Client: This site on an archaeal OB domain-containing protein mixes small hydrophobic side chains with arginines and an aspartate. How does a nanobody cover the greasy parts while satisfying the charges beside them?

The target is: MPEVKQRTNSPNENRTKSILAAMRDGPKTNDETAPRQKVSELVPGKVVQRLELVVLRRYPRRLVNSKSYTGPIAAACGKDETGIVGIVLWADDVTKVRSGDIIRIENGWCRRRDGQLVVSTGRCGTVTVLDR

The starting nanobody is: QVQLQESGGGLVQPGGSLRLSCAASGFTFSDYRMSWVRQAPGEGREWVSDISADGDETFYADSVKGRFTIARDNVKNTLYLLMDSLKSDDTAVYYCARPKGSFLYLFGIYDHWGQGTQVTVSS

A model of the two together, with the target as the first chain:
Amino acid sequence: MPEVKQRTNSPNENRTKSILAAMRDGPKTNDETAPRQKVSELVPGKVVQRLELVVLRRYPRRLVNSKSYTGPIAAACGKDETGIVGIVLWADDVTKVRSGDIIRIENGWCRRRDGQLVVSTGRCGTVTVLDR
Amino acid sequence: QVQLQESGGGLVQPGGSLRLSCAASGFTFSDYRMSWVRQAPGEGREWVSDISADGDETFYADSVKGRFTIARDNVKNTLYLLMDSLKSDDTAVYYCARPKGSFLYLFGIYDHWGQGTQVTVSS
């Protein structure tokens, strides 16, 4: 009975790229020298080029089983000097990010969900832990 | 008035199985994500599983993955939890809950709760 559910054999970045392939317009900017954005400047529906946050809390992971994605997901809450934003973490980023970390999101997405501003990496974006 | 009523709990031996049901009324069930949350004696609430409104996405806590199956019947307005390979650690009151919105559920925020059904796993 429990075995009817399938898990991926390879829960790495290739799997995530496949699931998310149709979600983005594609990166349009270089991001290695891009100015840091602030939470107050984020616009729903736009690319998040470079955003740096203190992770206030990382919520318990959830294991998703769907047609478009099988793997871990977790919500987090992060802030900078201008505001607080929700964060959605996927795949390996779930284990990478902890409460108290300073992280950088590059080439991600910003959306409004349930009245809350939310960022995630999307297909082409990355999360980097800058300080722990 | 939103109502959620759980049933199907009981006493079961380790390794056994149970099927929980939650009858929903007072809202358009098929429009809402639904969740199971449990609370063991003397402990806080622990999220167990979610299912999307159309049933296409299911979510499980690590502690139950591979043993529990969430399902829904949008014709009968009923949420289910099939529990296999039960362990003593699964002993808890199990609640049917309706998450608030499409995102806030990831933060453990719910706007309606059932009364709970007791599951006891004991030899």

Consultant: The structures and binding effects here are all computed, not measured, and may be mistaken. Numbering runs sequentially along each chain, not by an antibody scheme.

At the start, the binder's CDR3 lays Phe103, Leu106 and Phe107 against the target's strands, while its backbone hydrogen-bonds to target Asp114 and Arg62. Binder Asp50 and Asp62 form salt bridges with target Arg62 and Arg61, respectively, and binder Thr58 and Tyr60 pair backbones with target Asn65 and Leu63. Each step makes substitutions in the baseline, the best binder so far.

Client: Does Phe103Trp, in CDR3, weaken or strengthen the association?

Consultant: It is predicted to weaken it. Phe103 rests against target Val88, Arg113, Asp114 and Val118, whereas the tryptophan variant has no reliable placement. The larger ring may not fit. The baseline stands.

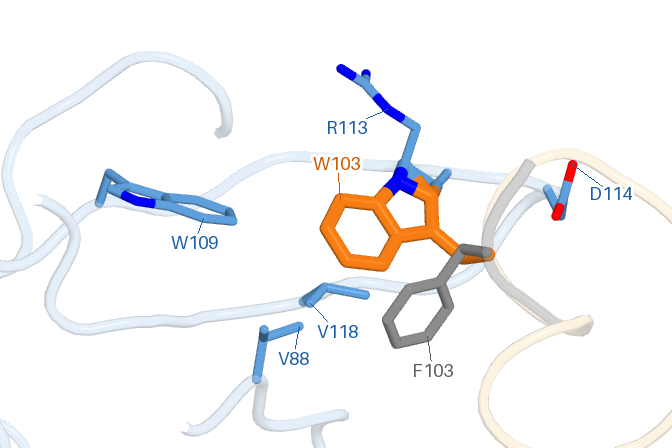
Phe103Trp, with the old side chain gray, the new one orange, and target Val88, Trp109, Arg113, Asp114 and Val118 blue. The close-ups each come from a single predicted structure, whose polar contacts are dashed; only those that persist from model to model count as bonds in the text.

Client: Is Gly108Asp, also in CDR3, affinity-enhancing, affinity-reducing or affinity-neutral?

Consultant: About neutral, as predicted, so it is not kept. Glycine only grazes target Arg62, while aspartate forms a salt bridge with target Arg57. However, the binder shifts: its Ser102 loses a hydrogen bond to target Asp114, and its Phe103 leaves target Val88 and Arg113. Gain and losses may cancel.

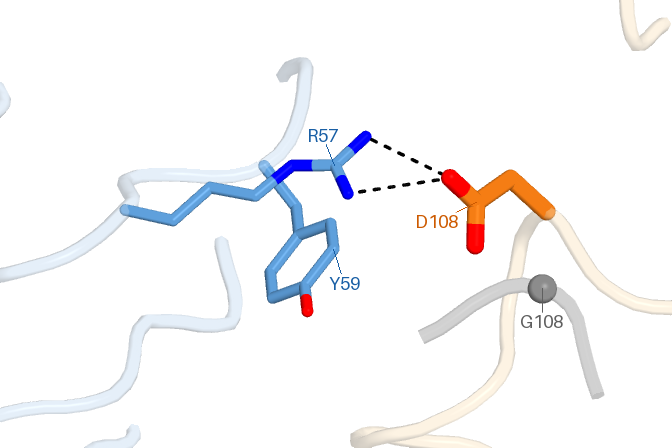
Gly108Asp with target Arg57 and Tyr59.

Client: Sort Ser102Arg + Phe103Leu + Leu106Phe: stronger binder, weaker binder or no change?

Consultant: A far weaker predicted binder, and not adopted. In the baseline's CDR3, Ser102 hydrogen-bonds to target Asp114, Phe103 covers the patch around target Val88, and Leu106 meets target Arg62 and Ala75. The variant has no dependable pose, and the blame cannot be divided among the three.

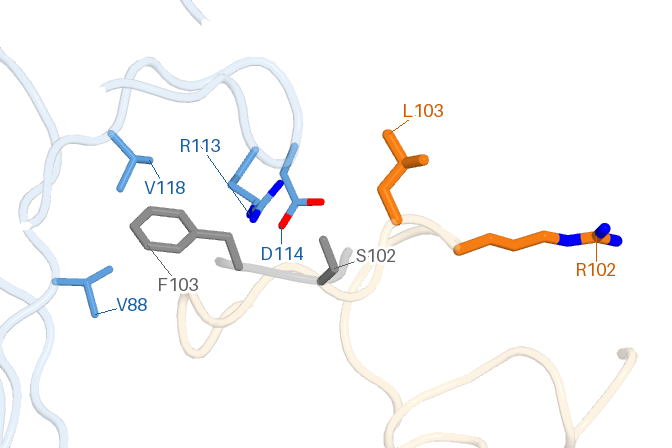
Phe103Leu and Ser102Arg laid onto the earlier pose, with target Val88, Arg113, Asp114 and Val118.

Client: Does Gly101Arg retain less affinity than the baseline?

Consultant: Yes, it is expected to retain less. This CDR3 glycine lightly brushes target Asp114, so a positive charge might seem attractive, yet the variant cannot be placed with confidence. The loop may need glycine's small size or backbone freedom.

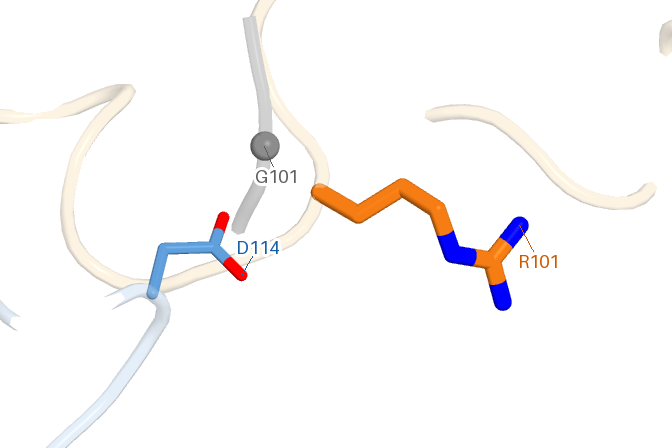
Gly101Arg with target Asp114.

Client: Does Gly101Lys weaken or strengthen the association?

Consultant: It weakens it in the prediction. Again, a marginal contact with target Asp114 gives way to an uncertain pose. A nearby opposite charge seems insufficient reason to put a long side chain here. Gly101 stays.

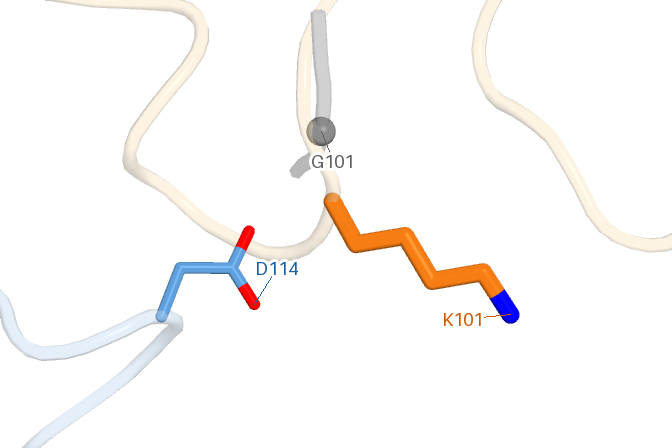
Gly101Lys with target Asp114.

Client: How would you categorise Ala53Gln, in CDR2?

Consultant: As predicted to enhance affinity, and it enters the baseline. Neither alanine nor the more polar glutamine keeps a consistent contact with the target, so the contacts do not explain the gain.

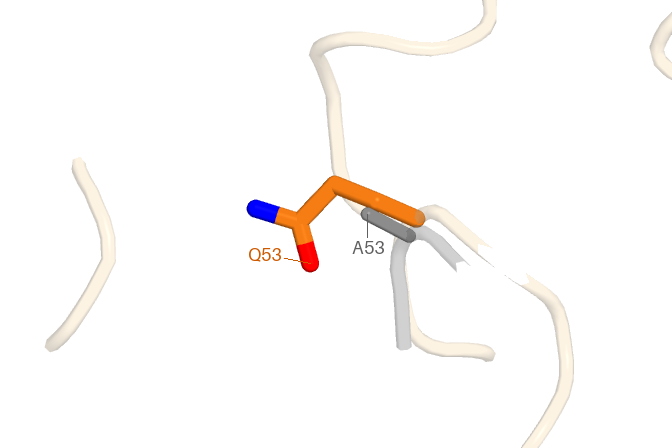
Ala53Gln, with no target residue close enough to be drawn.

Client: Which bin takes Phe103Glu: stronger, weaker or unchanged?

Consultant: Much weaker, by prediction, so Phe103 stays. The ring's contacts, including target Val88 and Val118, are replaced by no trustworthy arrangement. A carboxylate is costly to remove from water, and those valines probably offer it nothing in return.

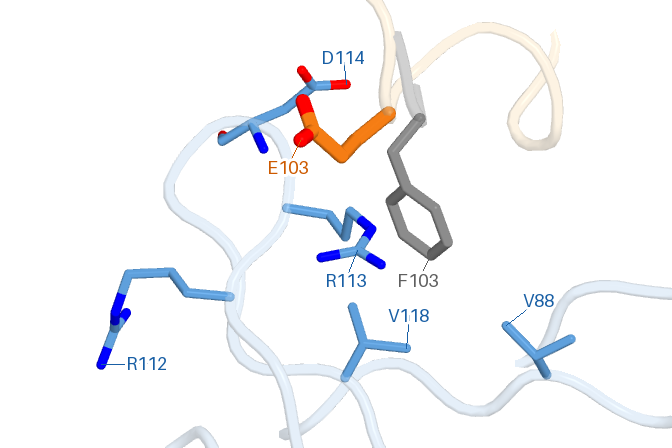
Phe103Glu laid onto the earlier pose, with target Val88, Arg112, Arg113, Asp114 and Val118.

Client: Does Asp50Pro + Gly101Leu + Phe103Trp retain less affinity than the baseline?

Consultant: Yes, far less is predicted, and it is set aside. It removes the CDR2 charge that pairs with target Arg62, adds bulk beside target Asp114 and enlarges the ring on target Val88. No convincing pose emerges. Tryptophan is already unfavorable alone, but each substitution's share here is unknown.

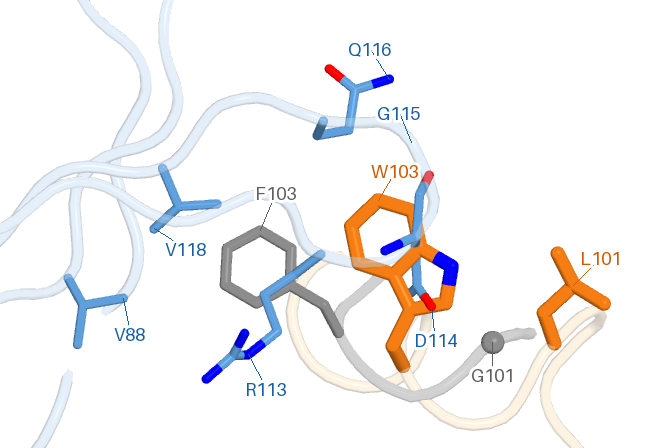
Phe103Trp and Gly101Leu laid onto the earlier pose, with target Val88, Arg113, Asp114, Gly115, Gln116 and Val118.

Client: Does Asp50Trp alone weaken or strengthen the association?

Consultant: It greatly weakens the modelled association. Aspartate forms a salt bridge with target Arg62, whereas the tryptophan variant has no reliable placement. Lost charge pairing, added bulk or both could be responsible. Asp50 remains.

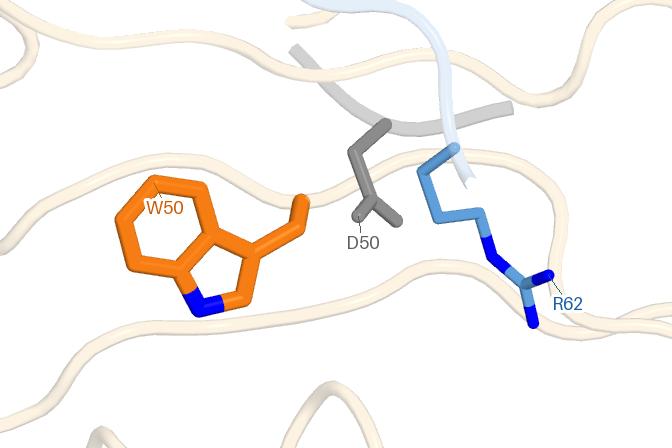
Asp50Trp with target Arg62.

Client: Categorise Phe107Ile, in CDR3: enhancing, reducing or neutral?

Consultant: Strongly affinity-enhancing in the prediction, giving a new baseline. Phenylalanine touches target Tyr59 and Ala75, while isoleucine keeps only Tyr59. As the pose shifts, binder Phe103 trades packing against target Arg113 and Asp114 for Ala75 and Gly86, and binder Leu106 reaches target Ile73. Binder Ser102 loses a hydrogen bond to target Asp114. The smaller side chain plausibly lets its neighbors settle onto the hydrophobic strand surface.

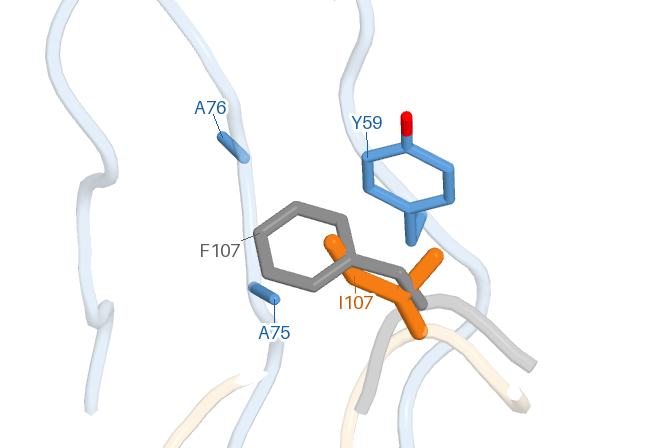
Phe107Ile with target Tyr59, Ala75 and Ala76.

Client: Where does Phe103Tyr + Tyr105Lys + Tyr110Phe, all in CDR3, fall: stronger, weaker or unchanged?

Consultant: Far weaker, as computed, so the baseline holds. Tyr103 keeps the ring contacts and adds a hydrogen bond to the backbone of target Ala76. Lys105 preserves its position's backbone bond to target Arg62, while Phe110 loses tyrosine's faint contact with that arginine. Binder Asp62 gains contact with target Leu63, but binder Asp50 loses its salt bridge to target Arg62. That loss may outweigh the additions, though no single substitution can be blamed.

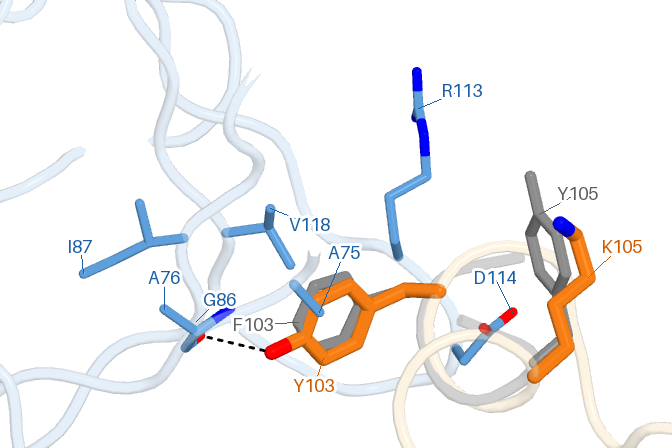
Phe103Tyr and Tyr105Lys with target Ala75, Ala76, Gly86, Ile87, Arg113, Asp114 and Val118.

Client: Does Thr58Gln + Ser102Glu + Tyr105Phe retain less affinity than the baseline?

Consultant: No, it is predicted to hold more, and all three carry forward. In CDR2, Gln58 keeps the backbone pairing with target Asn65 and adds a hydrogen bond to it. Glu102 keeps the backbone bond to target Asp114. Phe105 keeps its own to target Arg62 and now meets target Ile19, a reasonable partner for a ring without a hydroxyl.

The pose also moves: binder Glu57 hydrogen-bonds to target Ser18 and lies against Leu20, and binder Ile107 reaches target Met1. This broader coverage may explain the gain, which belongs to the set.

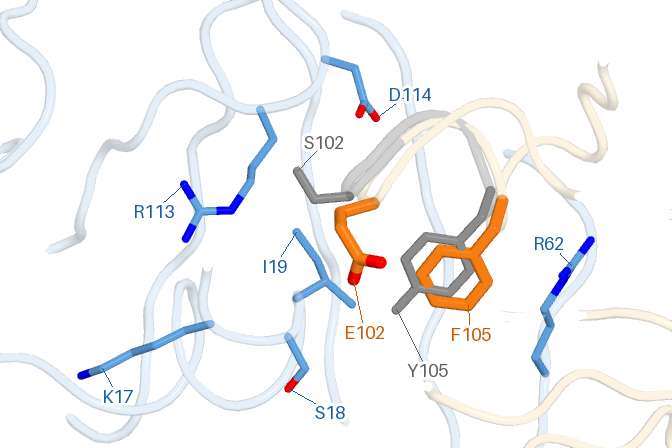
Ser102Glu and Tyr105Phe, with the old binder laid onto the new pose, beside target Lys17, Ser18, Ile19, Arg62, Arg113 and Asp114.

Client: Does Leu106Val weaken or strengthen the association?

Consultant: It is predicted to weaken it sharply, so leucine stays. Leu106 spans target Ile19, Ile73 and Ala75. Valine keeps only Ala75 of these, though it adds a backbone bond to target Arg62. In the altered pose, binder Phe103 leaves target Val88 and binder Leu104 loses its hold on target Asp114. Leucine's extra reach seems to help seat the whole loop.

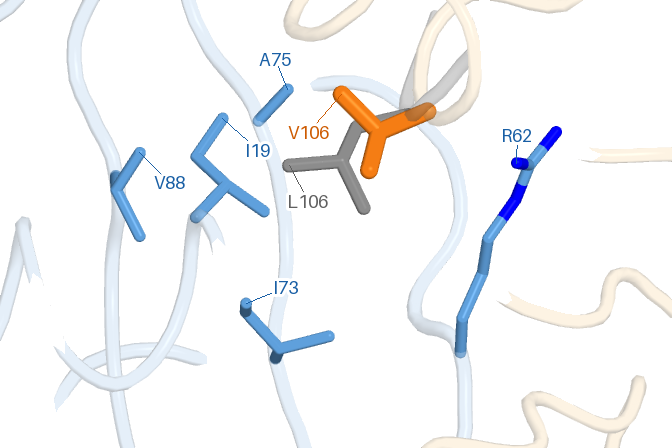
Leu106Val with target Ile19, Arg62, Ile73, Ala75 and Val88.

Client: Which category fits Tyr32Arg + Leu104Val + Leu106Val?

Consultant: Heavily affinity-reducing, by prediction, and it is dropped. Tyr32, in CDR1, has no persistent target contact, Leu104 leans on target Asp114 and bonds to it through the backbone, and Leu106 covers the hydrophobic patch. The variant's pose is unresolved. Leu106Val could suffice, given its effect alone, so this says little about the other two.

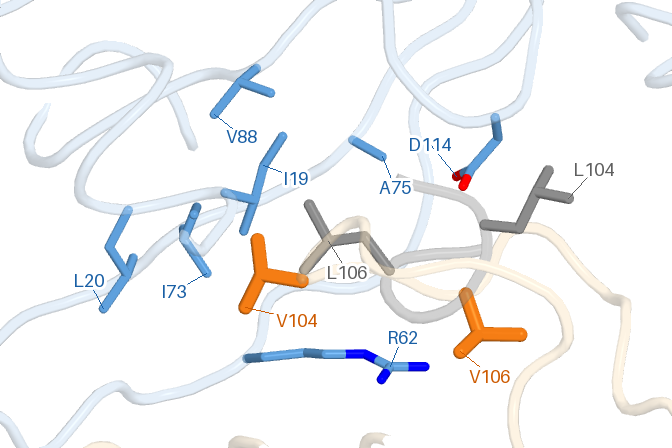
Leu106Val and Leu104Val laid onto the earlier pose, with target Ile19, Leu20, Arg62, Ile73, Ala75, Val88 and Asp114.

Client: Sort Glu102Asn: stronger binder, weaker binder or no change?

Consultant: A weaker binder is expected, so Glu102 remains. Asparagine keeps the backbone bond to target Asp114 and adds a hydrogen bond to the backbone of target Thr16. Meanwhile, binder Phe103 loses target Gln116, and binder Ile107 loses target Met1. Glutamate's charge may suit the nearby target Lys17 and Arg113, although no salt bridge is modelled.

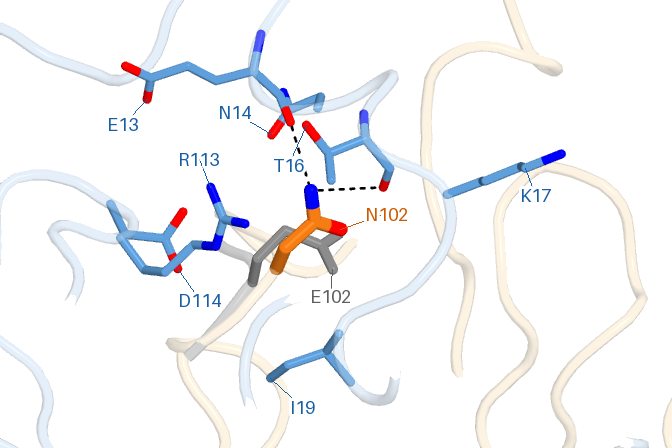
Glu102Asn with target Glu13, Asn14, Thr16, Lys17, Ile19, Arg113 and Asp114.

Client: Does the reversion Gln58Thr retain less affinity than the baseline?

Consultant: No, its predicted affinity is about the same, and the baseline keeps Gln58. Both residues pair backbones with target Asn65 and make a further hydrogen bond to it. Binder Ile107 loses target Met1 at no evident cost. The earlier joint gain therefore probably owes more to position 102, 105 or both.

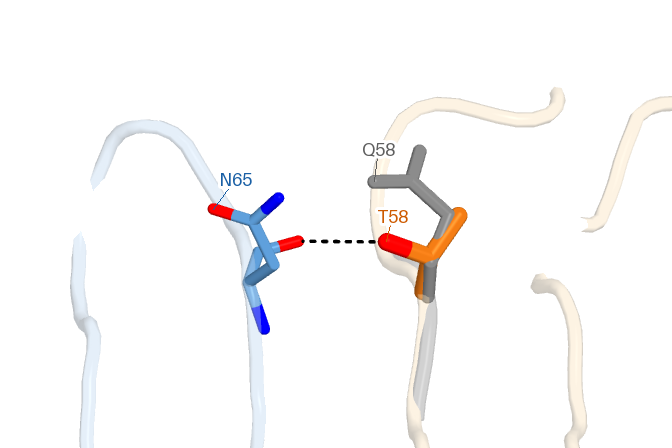
Gln58Thr with target Asn65.

Client: Does Asp31Ser + Gln58Thr + Ile107Phe weaken or strengthen the association?

Consultant: It weakens the computed association and is not kept. In CDR1, Ser31 loses aspartate's glancing contact with target Asn14, while Thr58 keeps just the backbone pairing with target Asn65. Phe107 holds target Tyr59 and swaps Met1 for Ala75, which binder Phe103 and Leu106 both lose. Phe103 also leaves target Gly86 for Arg113, and binder Phe59 gains target Arg62. This step does not isolate position 107, but crowding by its ring would fit the earlier Phe107Ile result.

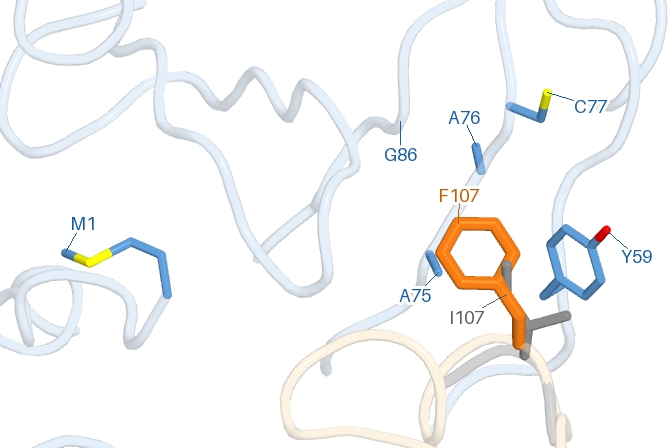
Ile107Phe with target Met1, Tyr59, Ala75, Ala76, Cys77 and Gly86.

Client: Is Asp31Pro affinity-enhancing, affinity-reducing or affinity-neutral?

Consultant: Roughly neutral in the prediction, leaving the baseline unchanged. Proline sits against target Asn14, which aspartate only skims, and binder Ile107 loses target Met1. Closer packing at this spot appears to buy little.

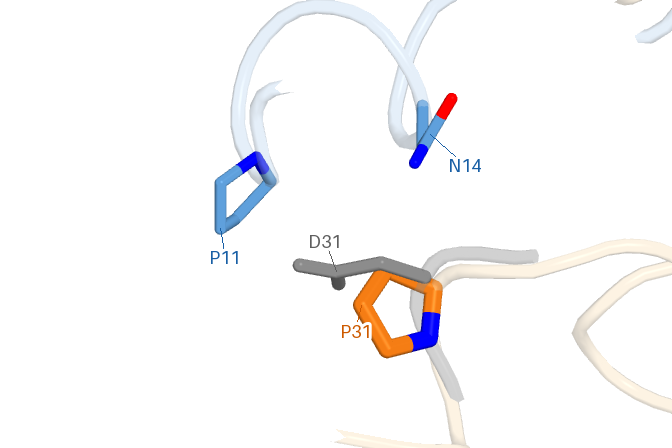
Asp31Pro with target Pro11 and Asn14.

Client: Which design is best overall?

Consultant: The one carrying Ala53Gln + Thr58Gln + Ser102Glu + Tyr105Phe + Phe107Ile. It is predicted to bind far better than the start, and its interface is modelled with confidence.

Its sequence is: QVQLQESGGGLVQPGGSLRLSCAASGFTFSDYRMSWVRQAPGEGREWVSDISQDGDEQFYADSVKGRFTIARDNVKNTLYLLMDSLKSDDTAVYYCARPKGEFLFLIGIYDHWGQGTQVTVSS

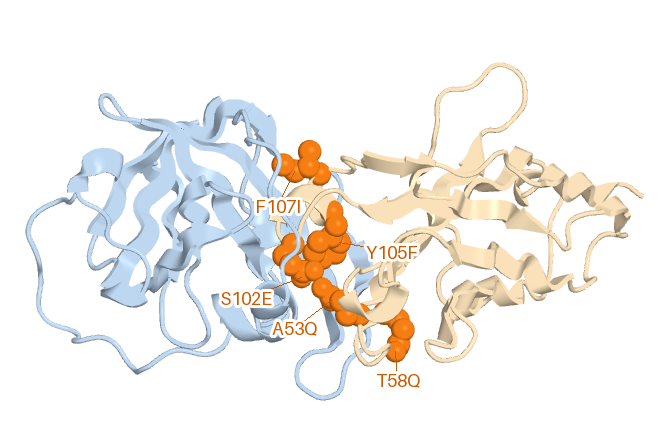
The whole final complex, with the target pale blue, the binder pale orange and the side chains that differ from the start as orange spheres.

Client: What does this target want from a binder?

Consultant: The predictions favor a hydrophobic CDR3 with carefully matched sizes. That means phenylalanine at 103 over target Ala75, Gly86, Val88, Gln116 and Val118, and leucine at 106 reaching target Ile19, Ile73 and Ala75. Isoleucine at 107 meets target Tyr59 and apparently leaves room for both. Glu102 and Phe105 are favored in combination, and Gln53 helps for reasons the contacts do not show.

Around that core, the best design keeps its polar anchors. Binder Asp50 and Asp62 pair with target Arg62 and Arg61, the backbone of binder residues 102 to 104 holds target Asp114, and binder positions 58 and 60 pair backbones with target Asn65 and Leu63. Either glutamine or threonine serves at 58.

On the binder, the predictions argue against long positive side chains at 101, tryptophan or glutamate at 103, asparagine at 102, valine at 106, phenylalanine at 107 and tryptophan in place of the acid at 50. They do not reliably reward an extra hydrogen bond or salt bridge, so judge each substitution by whether its neighbors keep their packing and charge pairs.